A loop histidine, set between an asparagine and a glutamine, was the most distinctive residue of this site on a bacterial acyl-CoA hydrolase. Nearby, a helix offered hydrophobic surface and an aspartate. The binder was an antibody Fv.

Target sequence: MQQELDSKTMQHHKLVLPEHMNHQGSLFGGYLLMWIDEVAYMTANLHFPGHRFVTIALDNVEFKHRIECGEIICFLALLEKQGNTSLTYRISVTGTREQSDKLLFETRVSFVSVDDKGKKVLLKI

Starting heavy and light chains: VH: EVKLEESGGGLVQAGGSMKLSCVASGFTFSDAWMNWVRQSPEKGLEWVAEIADASKDSATHYAESVKGRFSISRDDSRSTVYLQMNNLRAEDTGIYYCTRVEEGMFSVMAYWGQGTSVTVSS VL: DIVLTQSPASLAVSPGQRATISCRPSESLRGEKYAEMNWFQQKPGQPPKLLIYAGFLRASGVPARFTGSGSGTDFSLNIHPMEEDDIAMYFCQQGHKNIYTFGGGTKLEIK

Here is the predicted structure of the unmutated complex.
Amino acid sequence: MQQELDSKTMQHHKLVLPEHMNHQGSLFGGYLLMWIDEVAYMTANLHFPGHRFVTIALDNVEFKHRIECGEIICFLALLEKQGNTSLTYRISVTGTREQSDKLLFETRVSFVSVDDKGKKVLLKI
Amino acid sequence: EVKLEESGGGLVQAGGSMKLSCVASGFTFSDAWMNWVRQSPEKGLEWVAEIADASKDSATHYAESVKGRFSISRDDSRSTVYLQMNNLRAEDTGIYYCTRVEEGMFSVMAYWGQGTSVTVSS
Amino acid sequence: DIVLTQSPASLAVSPGQRATISCRPSESLRGEKYAEMNWFQQKPGQPPKLLIYAGFLRASGVPARFTGSGSGTDFSLNIHPMEEDDIAMYFCQQGHKNIYTFGGGTKLEIK
Repeated sequence: MQQELDSKTMQHHKLVLPEHMNHQGSLFGGYLLMWIDEVAYMTANLHFPGHRFVTIALDNVEFKHRIECGEIICFLALLEKQGNTSLTYRISVTGTREQSDKLLFETRVSFVSVDDKGKKVLLKI
Repeated sequence: EVKLEESGGGLVQAGGSMKLSCVASGFTFSDAWMNWVRQSPEKGLEWVAEIADASKDSATHYAESVKGRFSISRDDSRSTVYLQMNNLRAEDTGIYYCTRVEEGMFSVMAYWGQGTSVTVSS
Repeated sequence: DIVLTQSPASLAVSPGQRATISCRPSESLRGEKYAEMNWFQQKPGQPPKLLIYAGFLRASGVPARFTGSGSGTDFSLNIHPMEEDDIAMYFCQQGHKNIYTFGGGTKLEIK
């Protein structure tokens, strides 16, 4: 199971562009969170195809590191916890180039599997 | 512990000048972006001015209502931000707060001083 | 400048009930549900205190009964259950395009 999930896990890279900047000249946190949500969602769908996932939680974390225009950052989503109807992924964001392999940000995203009416559905193995 | 202490307010006649100070402690002041926000019953909370850290050449930005009349500055050696207010008008009356915007991915005014009161009489 | 229209101007809520405060920006904020929309609480004689940032994230020490939500041009702050300690003014705030603007405020009282 874990090795099979790992083979479907991909690194995702983003180039930080001028349009992504907050007024202080650092990556706007809203875009970072949107990308984290997107990467986690894609990874969950690749690991557990045929499910409708909705995000139910995103952990609060400190935003200690600046991410500058022109940086390439790498996202990795790893399954941390699997319930009967829920998944929790740990998403790490690491630097490349000048901040090579430095952990810039880490959080957890939790999903629940639901039907068309929003009721919880058991995860298929 | 972050602390911001404003001073220099009081009563001033319209057309006059006043300089506010805000002394900071509990963080690396030279890395911080600092702001002034004022509050009055008529206009509520109104952002006034911002000063960046030294890596951005301490760049300044002002609300249109104060541009050309107010000047924000900083002294990193004293951990102090200033607001020089010239050609004051009755509409400048209010409580002036010093705020620190948290460095990072969100421009959040997370820390506020207690404020100093400015009254502009006609 | 983005104008934030906050409603209601005044709200009275019984303890244990839900208080809902609306904030409507004059233009859509970027970031969807992670928009740069902040909420502040201000008690008499005190400066504003940050409650919510990025639309829904609680500042350190803020109780779970405070929740933020919304996106685009429609944001809200919910307080449930209402407690006596929550009597205050509440302001929304955004920082898009190098300009900070605030809502007009909502006075929250005990009914």

Every structure and effect described here came from computational prediction, not measurement. Numbering runs sequentially along each chain. Binder residues are marked heavy or light, and unmarked residues belong to the target.

In trial 1, the binder with light R30Y and light Y100E was predicted to underperform the parent sequence, the best design so far, by a wide margin. In CDR-L1, the arginine had hydrogen-bonded to the backbone of target E19 and M21 and lain against F28 and Y31. The CDR-L3 tyrosine had bonded to H23. The variant could not be placed reliably, leaving its contacts unknown.

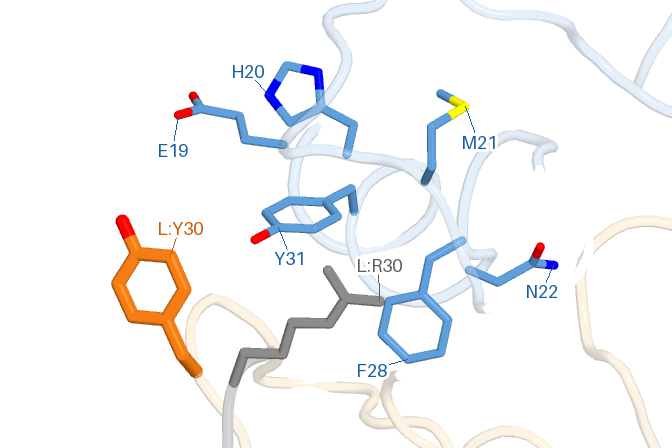
Light R30Y near target E19, M21, F28 and Y31, with the old side chain gray, the new one orange and target residues blue. In every panel, a dashed line is a polar contact in that particular model; the text goes by what most predictions agree on, which may be fewer bonds.

Predicted affinity after heavy V101T, in trial 2, stood level with that of the parent sequence, which was retained. Either side chain at this CDR-H3 position only grazed target Q24, and a new contact between light F56 and L58 brought no evident benefit.

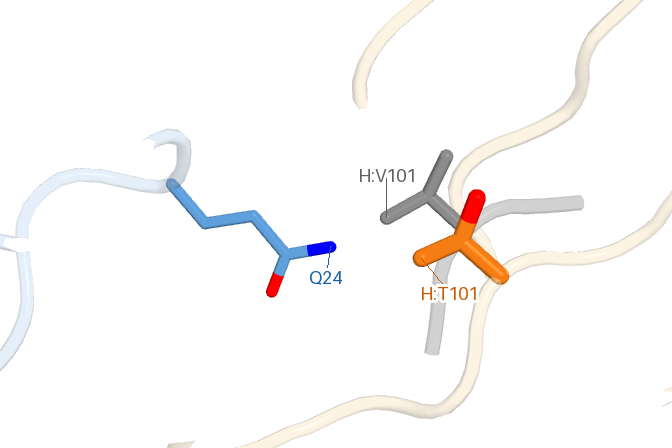
Heavy V101T beside target Q24.

The heavy W33H variant of trial 3 was modelled as engaging the target less strongly than the parent sequence did. The CDR-H1 tryptophan had rested against Q24. A smaller ring might cover that residue poorly, but no dependable structure emerged to show this.

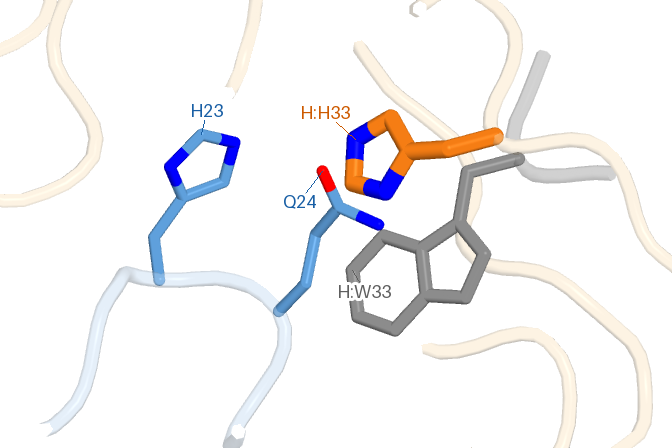
Heavy W33H with target H23 and Q24.

For heavy E103S with heavy M105G, trial 4 computed tighter binding, and both CDR-H3 mutations were carried forward. The methionine had contacted target L27, G29, L32 and F63. Glycine gave up that packing, but kept the backbone bond to G29 and added one to N22, while light L57 reached V61. The serine, like the glutamate, remained peripheral. The loop may have settled better with less bulk, though neither mutation was tested alone.

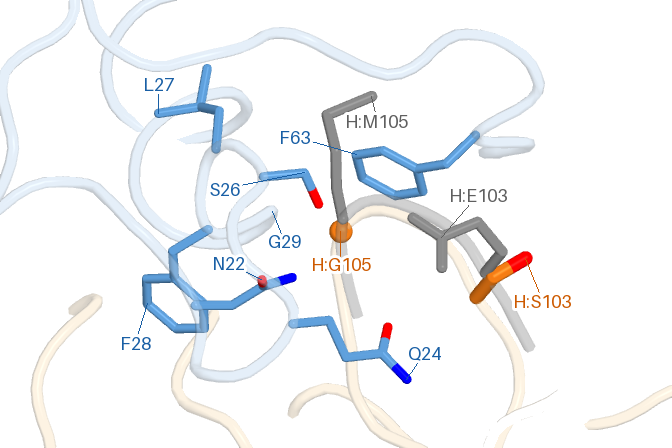
Heavy M105G and heavy E103S among target N22, Q24, L27, G29 and F63.

Given heavy S107Q and light Y34F, the trial 5 variant was expected to equal the parent sequence in binding, and was not kept. The CDR-H3 glutamine traded serine's hydrogen bond to target H23 for contact with H23 and Q24, and light Y100 also lost its H23 bond. The CDR-L1 phenylalanine, lacking a hydroxyl, could not bond to D37, but stayed on the helix and reached L58. Added packing perhaps offset the lost bonds.

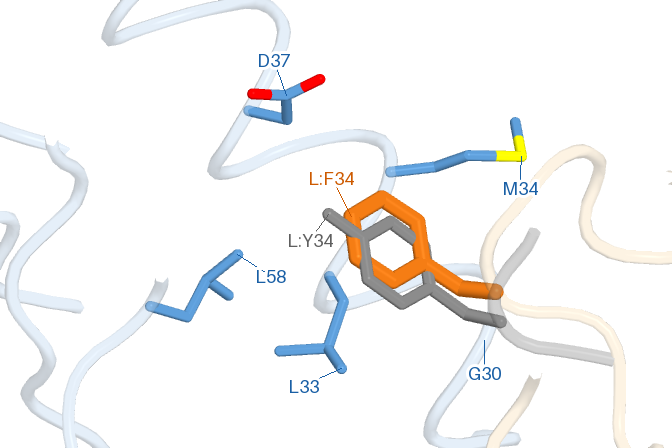
Light Y34F with target G30, L33, M34, D37 and L58.

Light R30H and light G95T, applied in trial 6, yielded a looser predicted binder. Histidine still met target F28 and Y31 but lost the bond to the M21 backbone, plausibly for lack of reach. Threonine in CDR-L3 only brushed H23, as glycine had, and heavy S107 lost its bond there.

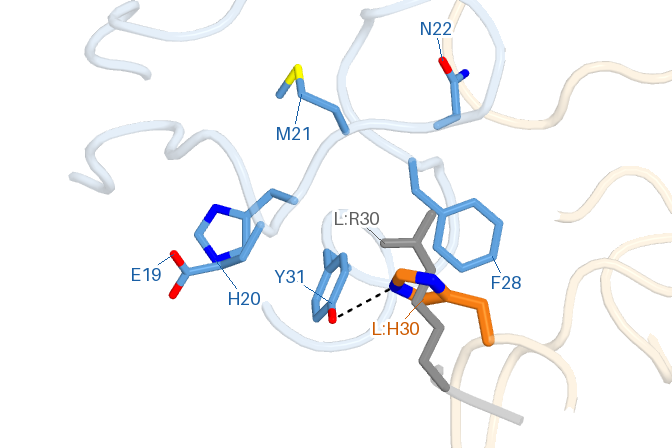
Light R30H near target M21, F28 and Y31.

In trial 7, the binder with heavy S107G was predicted to underperform the parent sequence. Removing the side chain ended its bond to target H23 and left no stable contact. Bonds from heavy E50 to H23 and heavy G104 to N22 also disappeared, though the latter residue gained one to Q24. The serine seemed to help organize its surroundings.

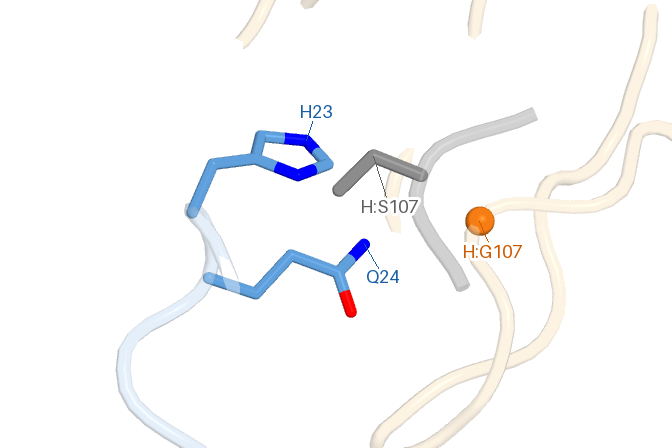
Heavy S107G beside target H23 and Q24.

Computed affinity after heavy G105Y and heavy S107K, in trial 8, stood far below that of the parent sequence. The glycine's backbone had bonded to target N22 and G29, and the serine to H23. No trustworthy arrangement was found for the variant. Crowding by the rigid ring or a positive charge beside H23 could each have contributed.

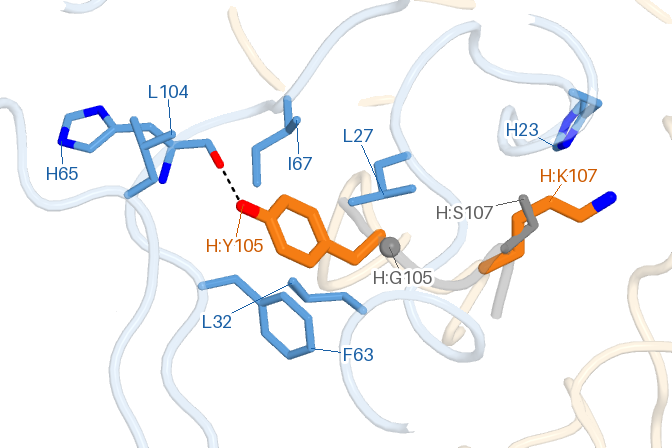
Heavy G105Y and heavy S107K with target H23, L27, L32 and F63.

The heavy F106G variant of trial 9 engaged the target less strongly in the prediction than the parent sequence did. This CDR-H3 ring had nestled among target F28, G29, G30, L33 and F63, whereas glycine made only glancing contacts. The target's glycines probably left a shallow hollow that an aromatic ring filled well.

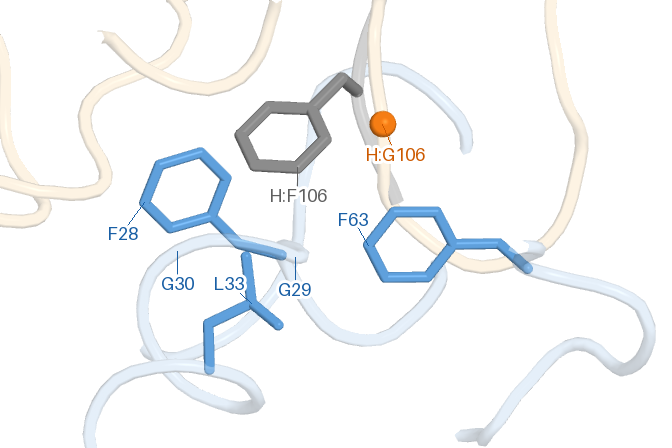
Heavy F106G among target F28, G29, G30, L33 and F63.

For heavy S107P, trial 10 computed tighter binding, and the mutation joined the parent sequence. Proline exchanged the hydrogen bond to target H23 for close contact along N22, H23 and Q24, and the heavy G104 backbone gained a bond to Q24. Since glycine had lacked the same hydroxyl and fared worse, filling this space and restraining the loop likely mattered more than the bond.

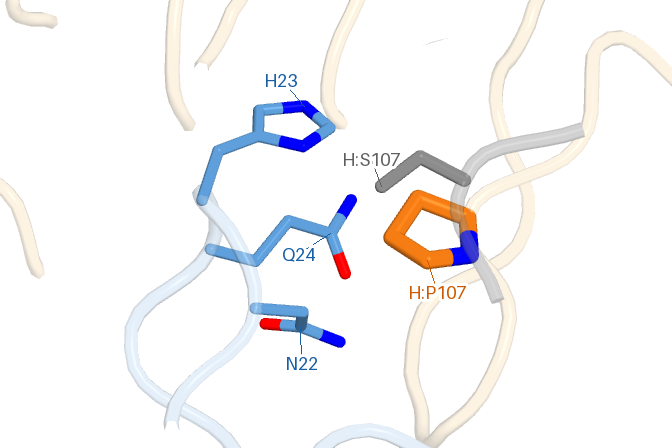
Heavy S107P alongside target N22, H23 and Q24.

Given heavy G104D and light Y53F, the trial 11 variant was expected to fall short of the parent sequence in binding. Aspartate leaned against target F63 and R66, but the glycine's backbone bonds to N22 and Q24 were gone. Heavy G105 also lost N22, and heavy F106 lost F28 and G30, suggesting a shifted loop. The light-chain framework mutation removed only a faint contact with V61.

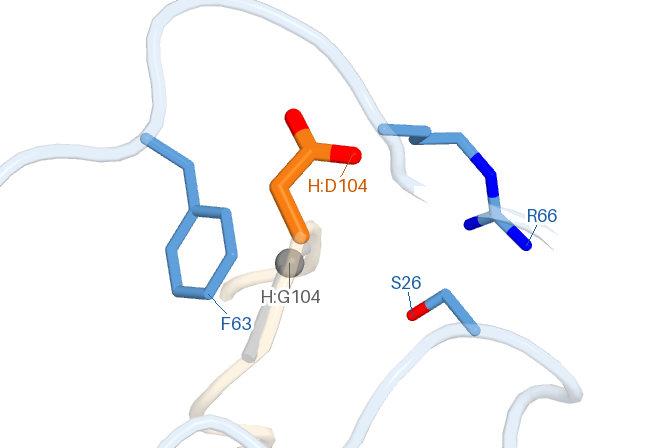
Heavy G104D with target S26, F63 and R66.

Light R30K and light N98V, applied in trial 12, yielded a binder modelled as looser. Lysine preserved the charge, yet lost the bond to the target M21 backbone and scarcely reached F28 and Y31. Valine in CDR-L3 contacted H23 as asparagine had. This pointed to arginine's flat, hydrogen-bonding guanidinium group, although the pairing prevented a firm assignment.

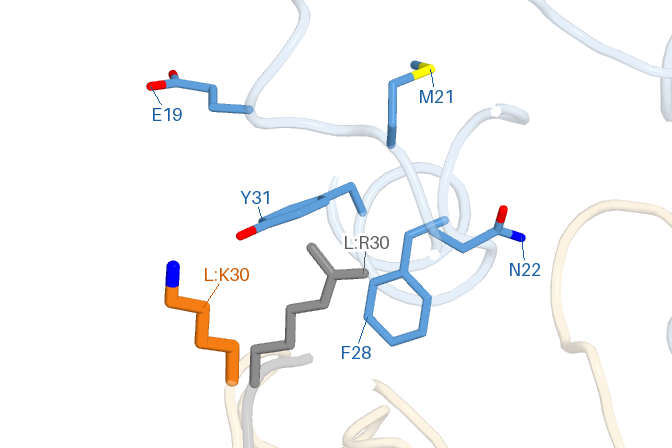
Light R30K near target M21, F28 and Y31.

In trial 13, the binder with heavy E50Y and light G95Y was predicted to underperform the parent sequence. Both tyrosines lay against target H23, but the CDR-H2 glutamate's hydrogen bond to it was lost, as was the heavy G104 bond to Q24. Aromatic bulk apparently did not replace a well-placed polar partner.

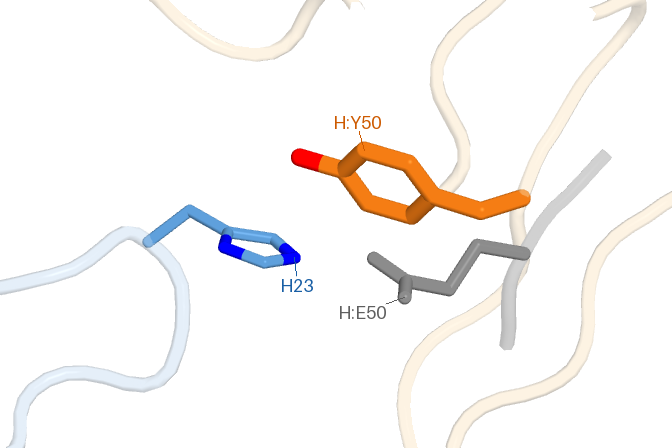
Heavy E50Y beside target H23.

Predicted affinity after light E36N and light G95Q, in trial 14, stood above that of the parent sequence, and both mutations were kept. Where glycine had hardly reached target H23, glutamine rested against it and formed a hydrogen bond. The CDR-L1 asparagine kept the glutamate's contact with F28 without its charge. Backbone bonds appeared from heavy E102 to Q24 and heavy G104 to S26, while heavy G105 lost its bond to N22. Either neutral amide could have supplied the gain.

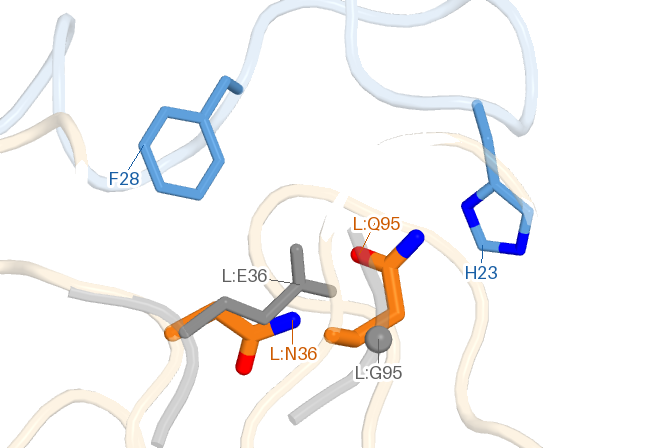
Light E36N and light G95Q with target H23 and F28.

The trial 15 variant, with heavy G104D and light R30N, was modelled as engaging the target less strongly than the parent sequence did. Aspartate exchanged backbone bonds to N22 and S26 for contact with F63. The short asparagine lost the M21 bond and most contact with F28 and Y31. Both losses were plausible causes.

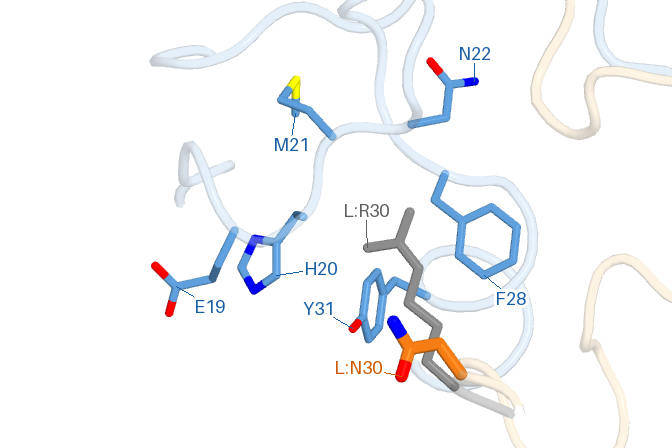
Light R30N near target M21, F28 and Y31.

For heavy E50L with heavy V101P, trial 16 computed weaker binding. Leucine could not reproduce the glutamate's bond to target H23, and light Y100 lost its own. Proline skimmed Q24 as valine had, but the neighbouring heavy E102 lost its backbone bond there, perhaps through altered loop geometry.

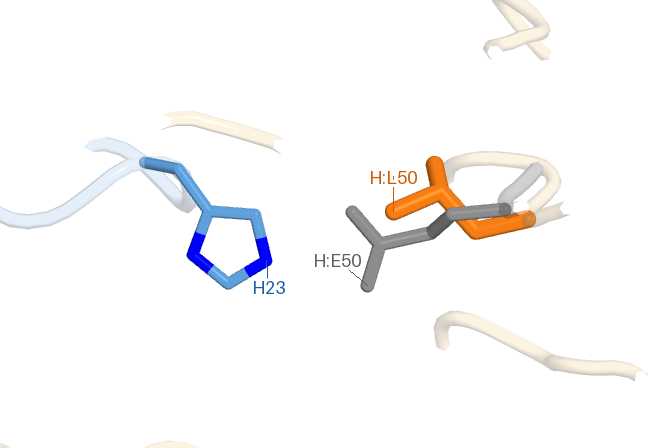
Heavy E50L beside target H23.

Given light Q95R, the trial 17 variant was expected to fall far short of the parent sequence in binding. Arginine still touched and bonded to target H23, but bonds from heavy E50 to H23, heavy E102 to Q24 and heavy G104 to S26 vanished. The longer, charged side chain probably disturbed the surrounding network.

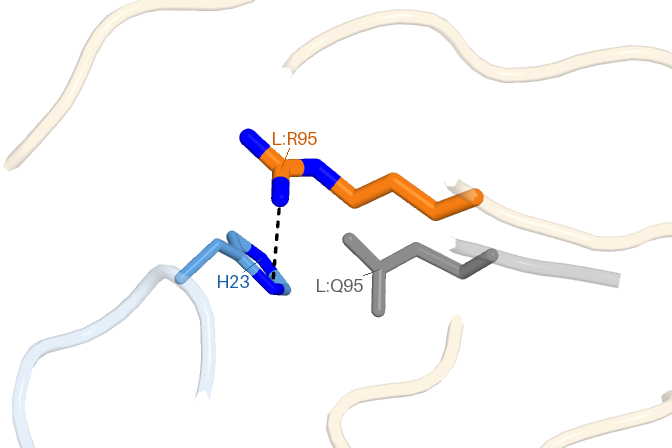
Light Q95R beside target H23.

The best design came from trial 14 and carried heavy E103S, heavy M105G, heavy S107P, light E36N and light G95Q. Its interface was confidently modelled, and its predicted binding was far better than the start's.

Final sequences: VH: EVKLEESGGGLVQAGGSMKLSCVASGFTFSDAWMNWVRQSPEKGLEWVAEIADASKDSATHYAESVKGRFSISRDDSRSTVYLQMNNLRAEDTGIYYCTRVESGGFPVMAYWGQGTSVTVSS VL: DIVLTQSPASLAVSPGQRATISCRPSESLRGEKYANMNWFQQKPGQPPKLLIYAGFLRASGVPARFTGSGSGTDFSLNIHPMEEDDIAMYFCQQQHKNIYTFGGGTKLEIK

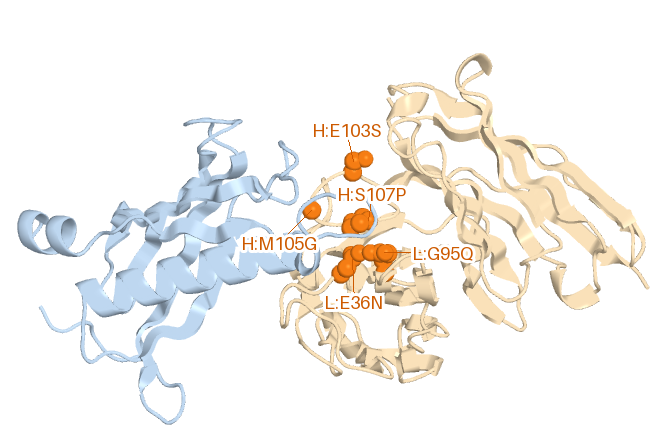
The final complex, with the target pale blue, the binder pale orange and side chains that differ from the start as orange spheres.

Overall, the predictions favored surrounding target H23 with polar partners at heavy E50, light Q95 and light Y100, with the rings of heavy W33 and heavy P107 against the same loop. They favored glycines at heavy 104 and 105 for close backbone bonding, and an aromatic ring at heavy 106 over G29 and G30. Arginine at light 30 spanned the M21 backbone, F28 and Y31, while aromatic light Y34 covered the helix and light K33, never varied, paired with D37. The clearest things to avoid were glycine at heavy 106 or 107, histidine at heavy 33 and arginine at light 95. Paired mutations also argued, less directly, against replacing light R30 or heavy E50, or enlarging heavy G104 or heavy G105.